Designing a minibinder against a Staphylococcus aminopeptidase P family domain

The target is a Staphylococcus protein containing an aminopeptidase P family N-terminal domain. The site is an exposed strand edge with neighboring helices and loops. All structures and binding outcomes here are computed from models of the complex, not measured.

Target sequence: MKNRLQKIRTLLQDKHLDGLTVLSDFNRRYLSGFTGTSGALIITQDKALLITDFRYTDQAQQQATEFEVILQKGDLFSALTEQFKTLNLQNIGFEGHLVAYDSFLKLNQGRHDLRNL

Starting binder, 69 residues: SEDEDEDEDEVHLYLIILRLNIDGVPFTLFVLAEGPFSRAELEAAAEELIRLFAPDGDPDDRYTIRRLN

Computed backbone of the complex, before any changes:
């Protein structure tokens, strides 16, 4: 996991991003070791945060030892923006490929399988 | 093409750039999306992302979409 965080931080520098938000279950587990089903990561040059709700804070603290666990108050997107402000982040990448399919680009289930030949 | 998405069958890499104002604070969010998408689908996704992050609907909230390849 330390090597994985270093790769992300190299990407942030290369892309001139202040931080990366990770929303997918797969990459949240891959980067943090947290196996819970709710939460998000924020990774900056010097911070690694895991935002989750009250059900998972103890589990997250035990599993995601490289991450500071933040209790989510309210909805996840409001909690993310609060952290963006606290950390003074302005240019923020998202794990767009998986996040877009799982959270934001679910819209074309009928099209991803439709090749009209 | 009667505005059907047949020309969008190829897989492309897209960058959705959201410029948001949340509680008076500006943010720029960069979302990478890969897949066969029409322009309309990408716009709908960008609008949904704005609704999720900035539900109050600031009039200065906007997006741009670029194809990277």
């Amino acid at each position: 996991m330390k090597n994985r965080l270093q790769k992300i931080r190299t990407l942030l520098q290369d892309k001139h991003l202040d931080g990366l938000t990770v929303l997918s279950d797969f990459n949240r587990r891959y980067l943090s070791g947290f196996t819970g089903t709710s939460g998000a990561l924020i990774i900056t040059q010097d911070k690694a945060l895991l935002i989750t709700d009250f059900r998972y804070t103890d589990q997250a603290q035990q599993q995601a030892t490289e991450f500071e666990v933040i209790l989510q108050k309210g909805d996840l997107f409001s909690a993310l923006t609060e952290q963006f402000k606290t950390l003074n982040l302005q240019n923020i990448g998202f794990e767009g490929h998986l996040v877009a399919y799982d959270s934001f680009l679910k819209l074309n289930q009928g099209r991803h399988d439709l090749r009209n030949l | 093409s009667e505005d059907e998405d047949e020309d969008e069958d190829e897989v492309h890499l897209y960058l959705i750039i959201l410029r948001l104002n949340i509680d008076g604070v500006p943010f720029t969010l960069f979302v990478l999306a890969e897949g066969p998408f029409s322009r309309a689908e990408l716009e709908a996704a960008a609008e949904e992302l704005i609704r999720l992050f900035a539900p109050d609907g600031d009039p200065d909230d906007r997006y741009t979409i670029r194809r990277l390849n």

Initially, the binder's second strand pairs with target Gln90, Ile92 and Phe94 through backbone hydrogen bonds, while its helix lies against target Phe77, Leu80, Phe84 and Phe94. Each candidate carries mutations in the parent sequence, the best binder so far, and is compared with it.

The first candidate has threonine in place of Asp5, a loop residue without steady contact, and isoleucine in place of Leu49, which rests on target Phe104 from the helix. Binding is expected to decrease. No reliable pose emerges; isoleucine's branching may suit the helix poorly, but either mutation could be responsible.

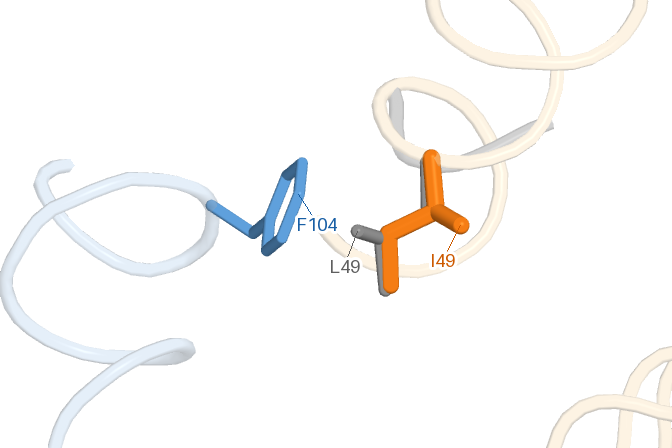
Isoleucine in place of Leu49, overlaid on the earlier pose near target Phe104, with the old side chain gray, the new one orange and target residues blue. Throughout, dashed lines are the polar contacts of just the one model drawn; some don't hold up in repeat predictions, and the text doesn't count them.

Next comes tryptophan in place of Leu32, whose strand backbone bonds to target His97, with isoleucine in place of Glu48, which grazes target Phe104. This is likely a better binder, and it becomes the parent sequence. The binder shifts: Trp32 lies against target Lys15, binder Phe27 gains target Leu89, and Ile48 makes no lasting contact. The broad indole plausibly covers lysine's hydrocarbon stem, though the pair shares the credit.

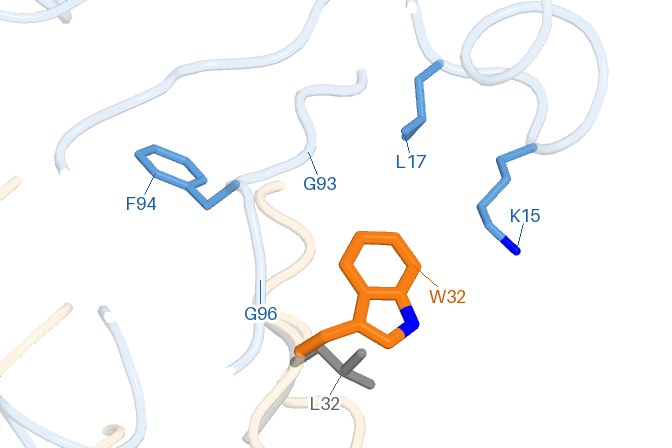
Tryptophan in place of Leu32, with target Lys15, Leu17 and Phe94.

Methionine in place of Glu34, which touches and hydrogen-bonds to target His97, is paired with histidine in place of Leu52, which contacts target Phe77. The predicted hold is far looser. The complex cannot be modeled confidently; a polar ring may be a poor partner for Phe77, though the mutations are not separated.

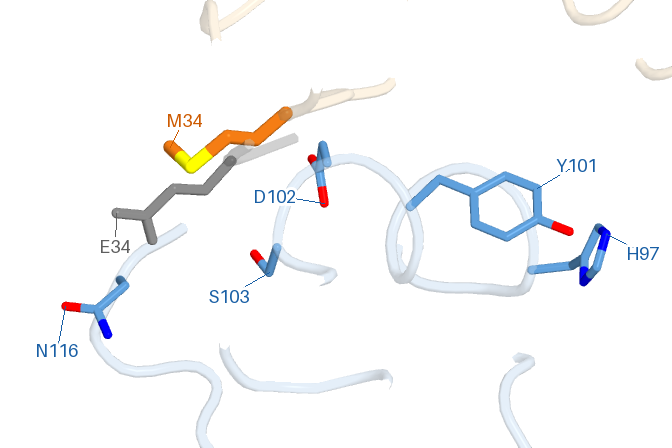
Methionine in place of Glu34, with target His97, Tyr101 and Asp102.

Phenylalanine in place of Trp32 changes the ring lying on target Lys15. Modeled binding deteriorates. The pose moves and Phe32 only brushes target Val99 and Tyr101, suggesting that the smaller ring cannot keep tryptophan's footing.

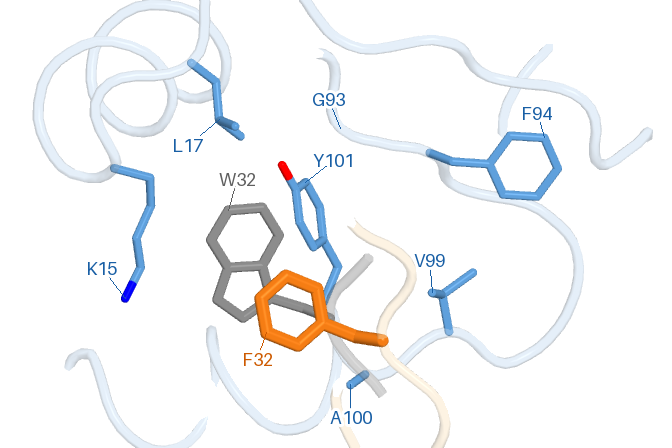
Phenylalanine in place of Trp32, with target Lys15, Val99 and Tyr101.

Another candidate has glutamine in place of Phe30 and phenylalanine in place of Leu52. Phe30 covers target Leu17 and Asn91 and pairs with the target strand; Leu52 meets target Phe77. It is predicted to underperform the parent sequence by a wide margin. No dependable pose results, perhaps because Leu17 loses its cover or the helix becomes crowded.

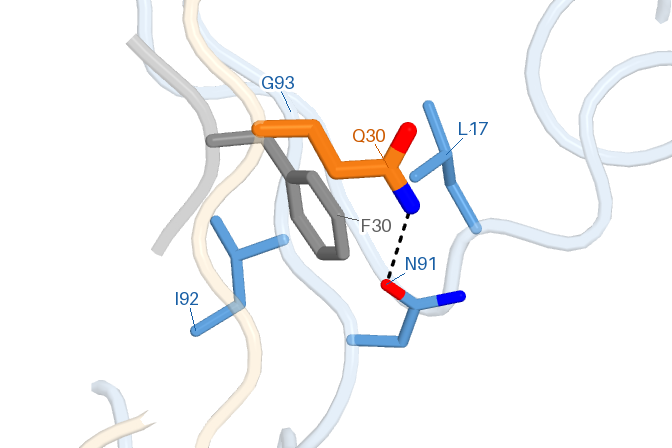
Glutamine in place of Phe30, with target Leu17 and Asn91.

Tyrosine in place of Phe30, at that same spot, comes with methionine in place of Leu49, now without steady contact. The predicted verdict is improved binding, and both mutations are carried forward. In a shifted pose, Tyr30 keeps the packing and strand pairing and adds a hydrogen bond to target Asn91, while Trp32 gains target Leu17. Met49 stays clear of the target. A hydroxyl-bearing ring seems suited to this partly polar patch, but is not tested alone.

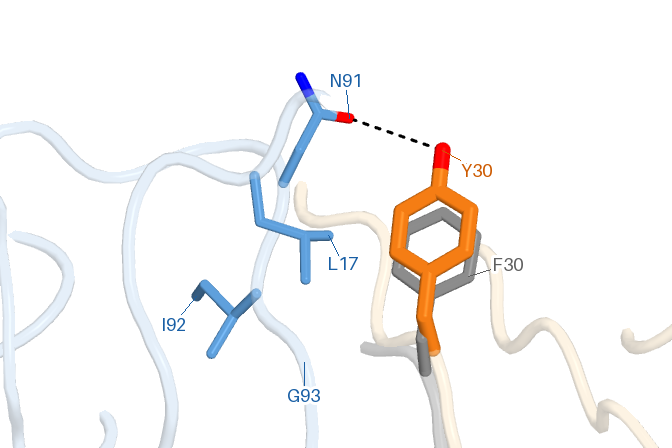
Tyrosine in place of Phe30, with target Leu17 and Asn91.

Lysine in place of Glu41 reverses a helix charge that now has no steady target partner. Binding is expected to fall. The binder moves and Lys41 just grazes target Asp102; the contacts do not explain the loss.

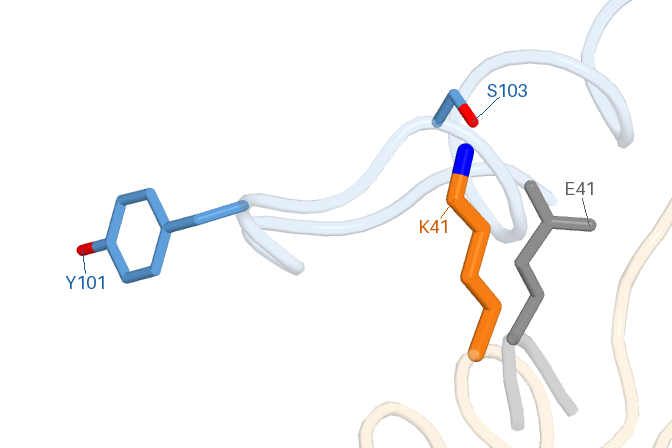
Lysine in place of Glu41, with target Tyr101 and Ser103.

Tryptophan in place of Leu29 enlarges a strand residue resting on target Ile92 and Phe94. This is likely a much poorer binder. No credible pose is found, possibly because the indole is too bulky to fit beside the paired strands.

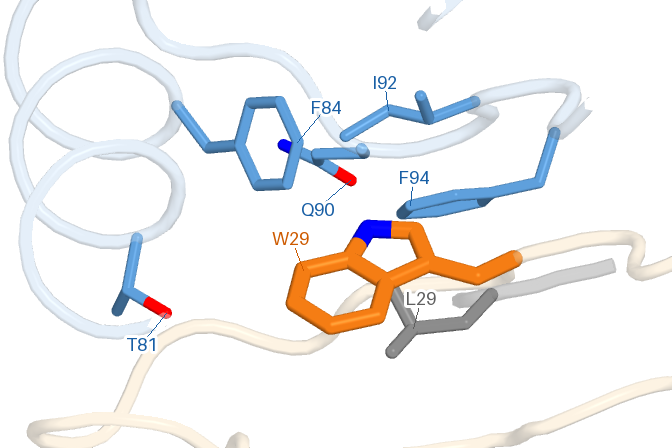
Tryptophan in place of Leu29, with target Phe84, Ile92 and Phe94.

Alanine in place of Glu41, which lacks steady contact, accompanies isoleucine in place of Phe53, a helix residue nestled among target Phe77, Leu80, Phe84 and Phe94. The computed grip is much looser. The pose shifts, Ala41 remains out of contact, and Ile53 retains only Phe77 and Phe94. An underfilled hydrophobic pocket is the likely cause, though Ala41 may contribute.

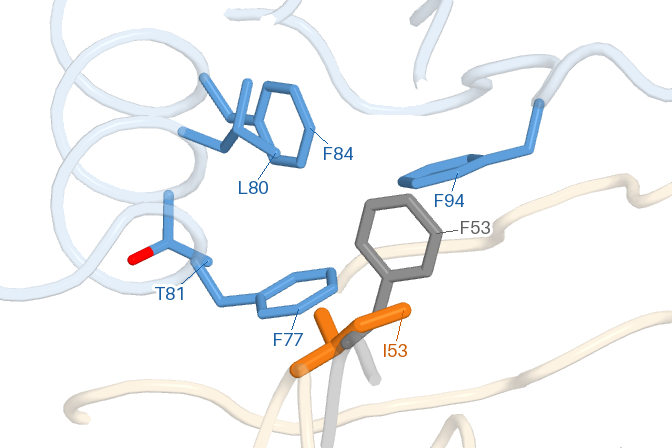
Isoleucine in place of Phe53, with target Phe77, Leu80, Phe84 and Phe94.

Serine in place of Leu42 alters another helix position with no lasting target contact. Predicted binding holds steady, and the parent sequence stays. Ser42 also makes no contact, which probably explains the tolerance; binder Met49 reaches target Phe94 without evident benefit.

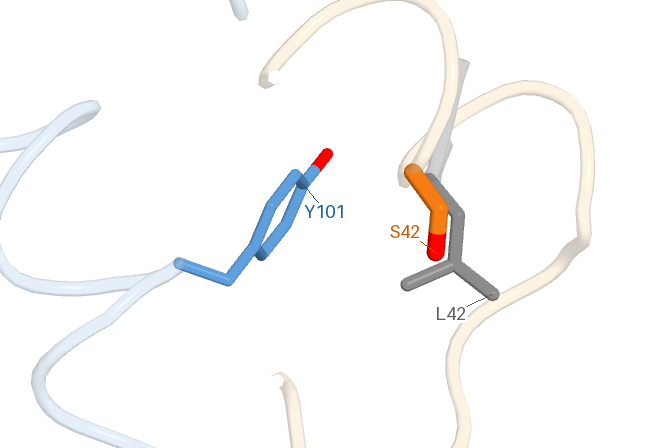
Serine in place of Leu42, with target Tyr101.

Leucine in place of Trp32 restores the original residue where the indole now spans target Lys15, Leu17 and Gly96. The candidate is predicted to fall far behind. The binder shifts and Leu32 merely skims target Phe94 and His97. This single mutation supports tryptophan's part in the earlier gain, presumably through its wide surface.

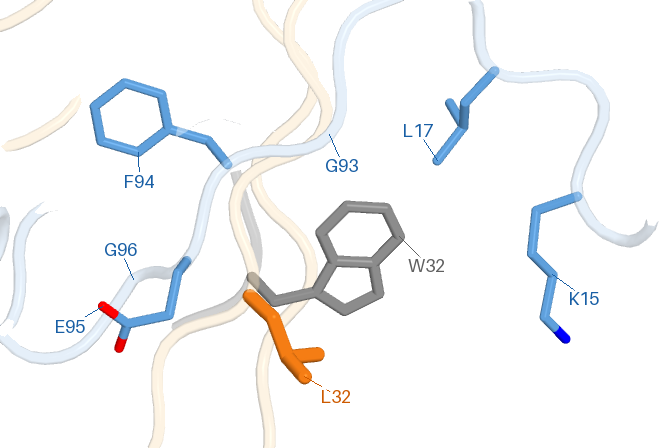
Leucine in place of Trp32, with target Lys15, Leu17 and Gly96.

Arginine in place of Glu41 puts a positive charge at a position lacking steady contact. The modeled verdict is weaker binding. Arg41 finds no partner, and the shifted binder loses the contact between Trp32 and target Leu17. As with lysine, any effect of the charge appears indirect.

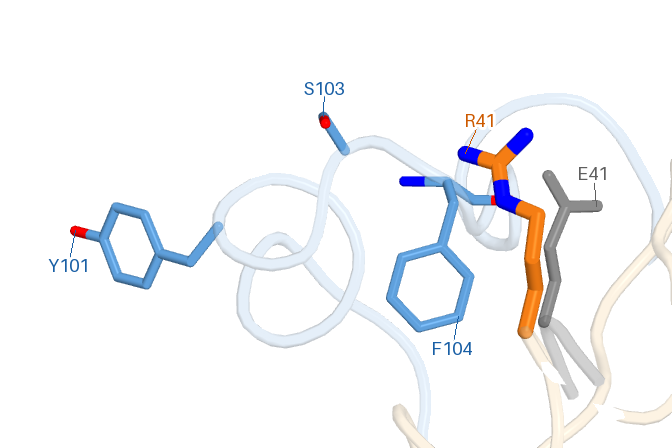
Arginine in place of Glu41, with target Tyr101, Ser103 and Phe104.

Glutamate in place of Phe27, which lies on target Phe84, Lys85 and Leu89, joins tyrosine in place of Trp32, which covers target Lys15, Leu17 and Gly96. Binding is expected to drop sharply. The pose becomes uncertain, plausibly because hydrophobic cover is lost at two points along the strand.

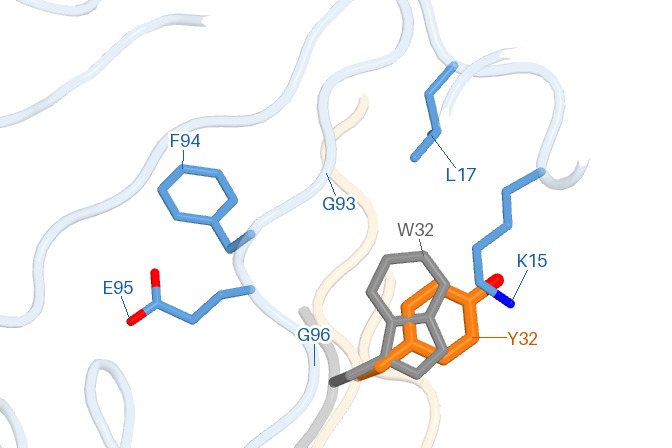
Tyrosine in place of Trp32, overlaid on the earlier pose with target Lys15, Leu17 and Gly96.

Phenylalanine in place of Leu29 puts a ring at the position touching target Ile92 and Phe94. This is likely a better binder, and it becomes the parent sequence. Phe29 keeps both contacts and adds target Phe84; as the pose adjusts, binder Phe27 gains target Ile92 and Met49 gains target Phe94. One ring apparently fills space that leucine leaves open and tryptophan overfills.

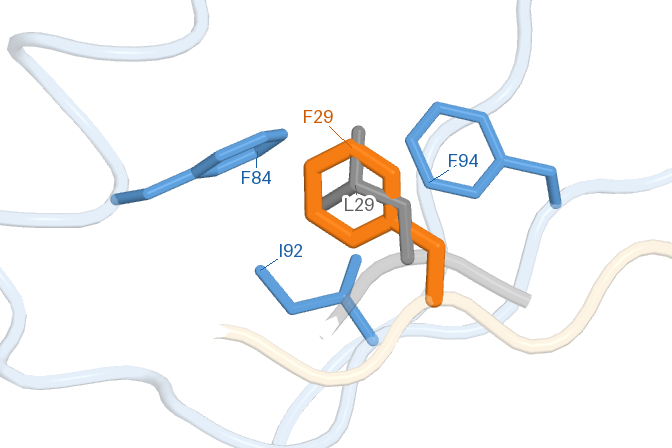
Phenylalanine in place of Leu29, with target Phe84, Ile92 and Phe94.

Glutamate in place of Arg51 reverses a helix charge with no steady contact. The predicted hold is neither firmer nor looser, so the mutation is not kept. Glu51 has no partner either. A shift separates binder Asp23 from the like-charged target Glu82, with no apparent gain.

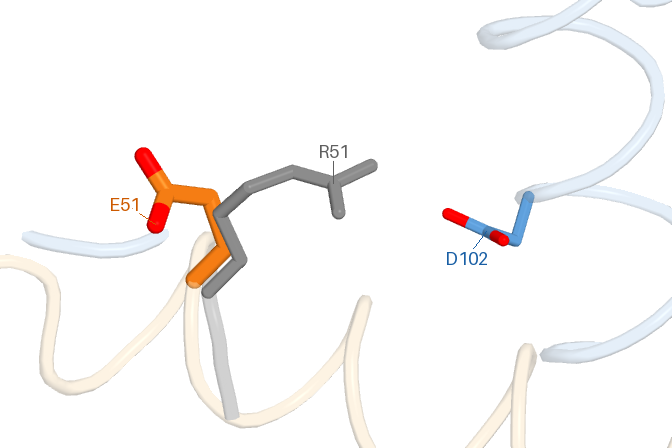
Glutamate in place of Arg51, with target Asp102.

Aspartate in place of Glu41, which is out of contact, is combined with glutamate in place of Phe53, in the hydrophobic pocket. Modeled binding deteriorates greatly. In the altered pose, Asp41 grazes target Tyr101 and Glu53 keeps only target Phe77. Binder Phe29 gains Phe77, but Ile22 loses target Thr81 and Met49 loses target Phe94. Placing a charge among nonpolar side chains is probably the main cost.

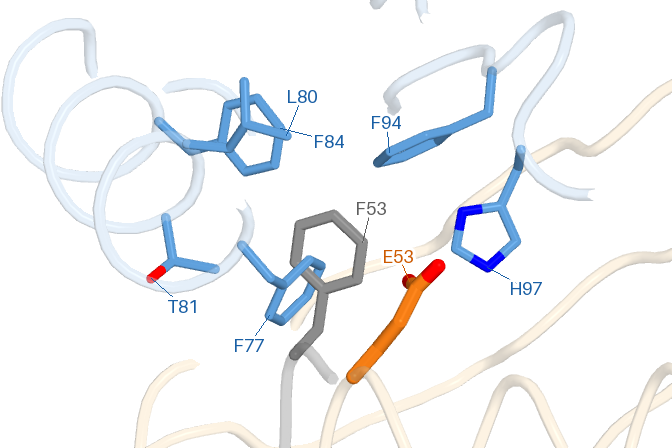
Glutamate in place of Phe53, with target Phe77, Leu80, Phe84 and Phe94.

Isoleucine in place of Val31, which touches target Phe94, comes with leucine in place of Trp32, which covers target Lys15 and Leu17 and bonds to the Phe94 backbone. The candidate is predicted to underperform the parent sequence. Ile31 keeps its contact, while Leu32 has only a backbone bond to target Gly96, again pointing to the missing indole.

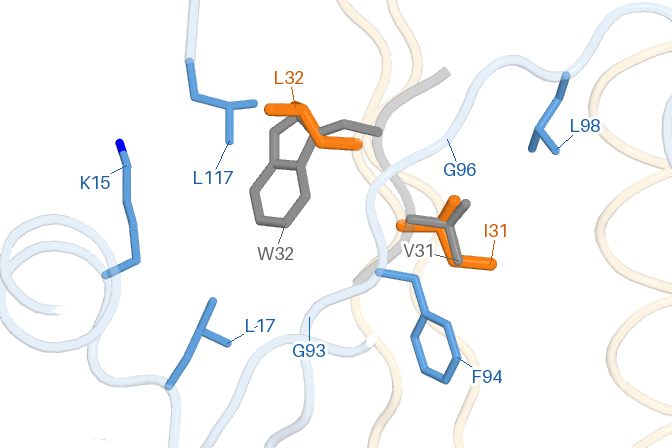
Leucine in place of Trp32 and isoleucine in place of Val31, with target Lys15, Leu17, Phe94 and Gly96.

Threonine in place of Phe27, now against target Phe84, Leu89 and Ile92, is paired with glutamate in place of Gly35, which has no steady contact. The computed verdict is worse binding. Thr27 touches only target Gln90, and Glu35 brushes target His97. The shifted helix gains target Phe104 and Thr81, but binder Asp23 loses its salt bridge to target Lys85. That loss and the missing ring may both matter.

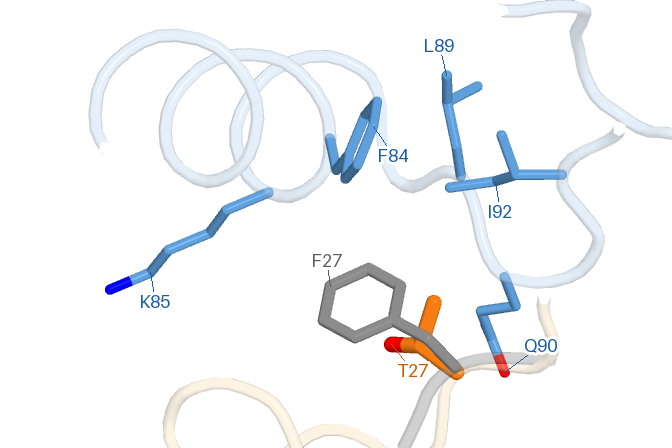
Threonine in place of Phe27, with target Phe84, Leu89, Gln90 and Ile92.

Isoleucine in place of Phe37, a loop residue now out of contact, accompanies leucine in place of Phe53, in the pocket. Binding is expected to decrease. The pose shifts, Ile37 finds no partner, and binder Phe27 gains target Lys85. Leu53 misses target Leu80 and Phe84, suggesting that it too is small for the pocket.

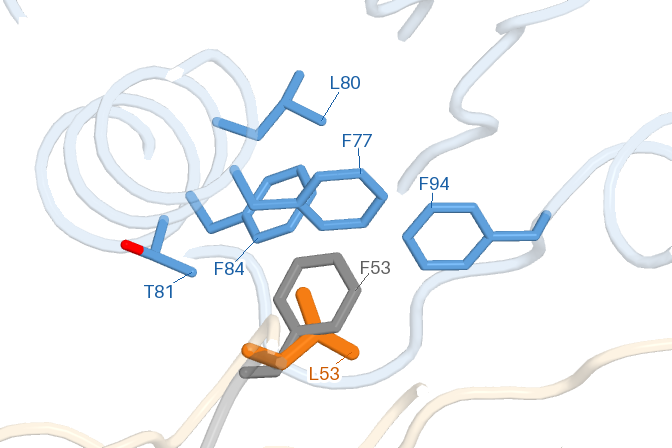
Leucine in place of Phe53, with target Phe77, Leu80, Phe84 and Phe94.

The best design overall carries Phe29, Tyr30, Trp32, Ile48 and Met49. It is predicted to bind far better than the start, with a confidently modeled interface, although Tyr30's side-chain hydrogen bond is not seen in this model.

Final binder: SEDEDEDEDEVHLYLIILRLNIDGVPFTFYVWAEGPFSRAELEAAAEIMIRLFAPDGDPDDRYTIRRLN

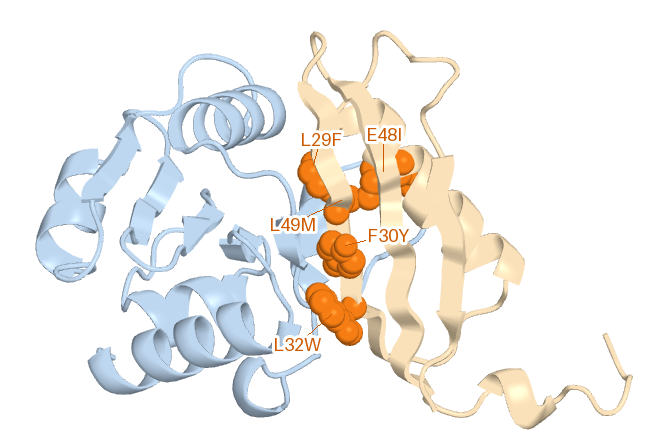
The final complex, with the target pale blue, the binder pale orange and side chains that differ from the start as orange spheres.

The predictions favor a binder strand that pairs with target Gln90, Ile92 and Phe94 and carries aromatic side chains on both faces. On one face, phenylalanines at binder positions 27 and 29 cover target Phe84 and Ile92, joined by the helix's Phe53 in the adjoining hydrophobic pocket. On the other, Tyr30 and Trp32 cover target Asn91, Leu17 and Lys15. Binder Leu52 against target Phe77 and the Asp23 salt bridge to target Lys85 support this core, while positions 42 and 51 tolerate the changes tried.

The models disfavor smaller residues at binder position 32, tryptophan at 29 and a positive charge at 41. Polar residues at 27 or 30 and replacements for Leu52 or Phe53 also look best avoided, though that evidence comes only from paired mutations.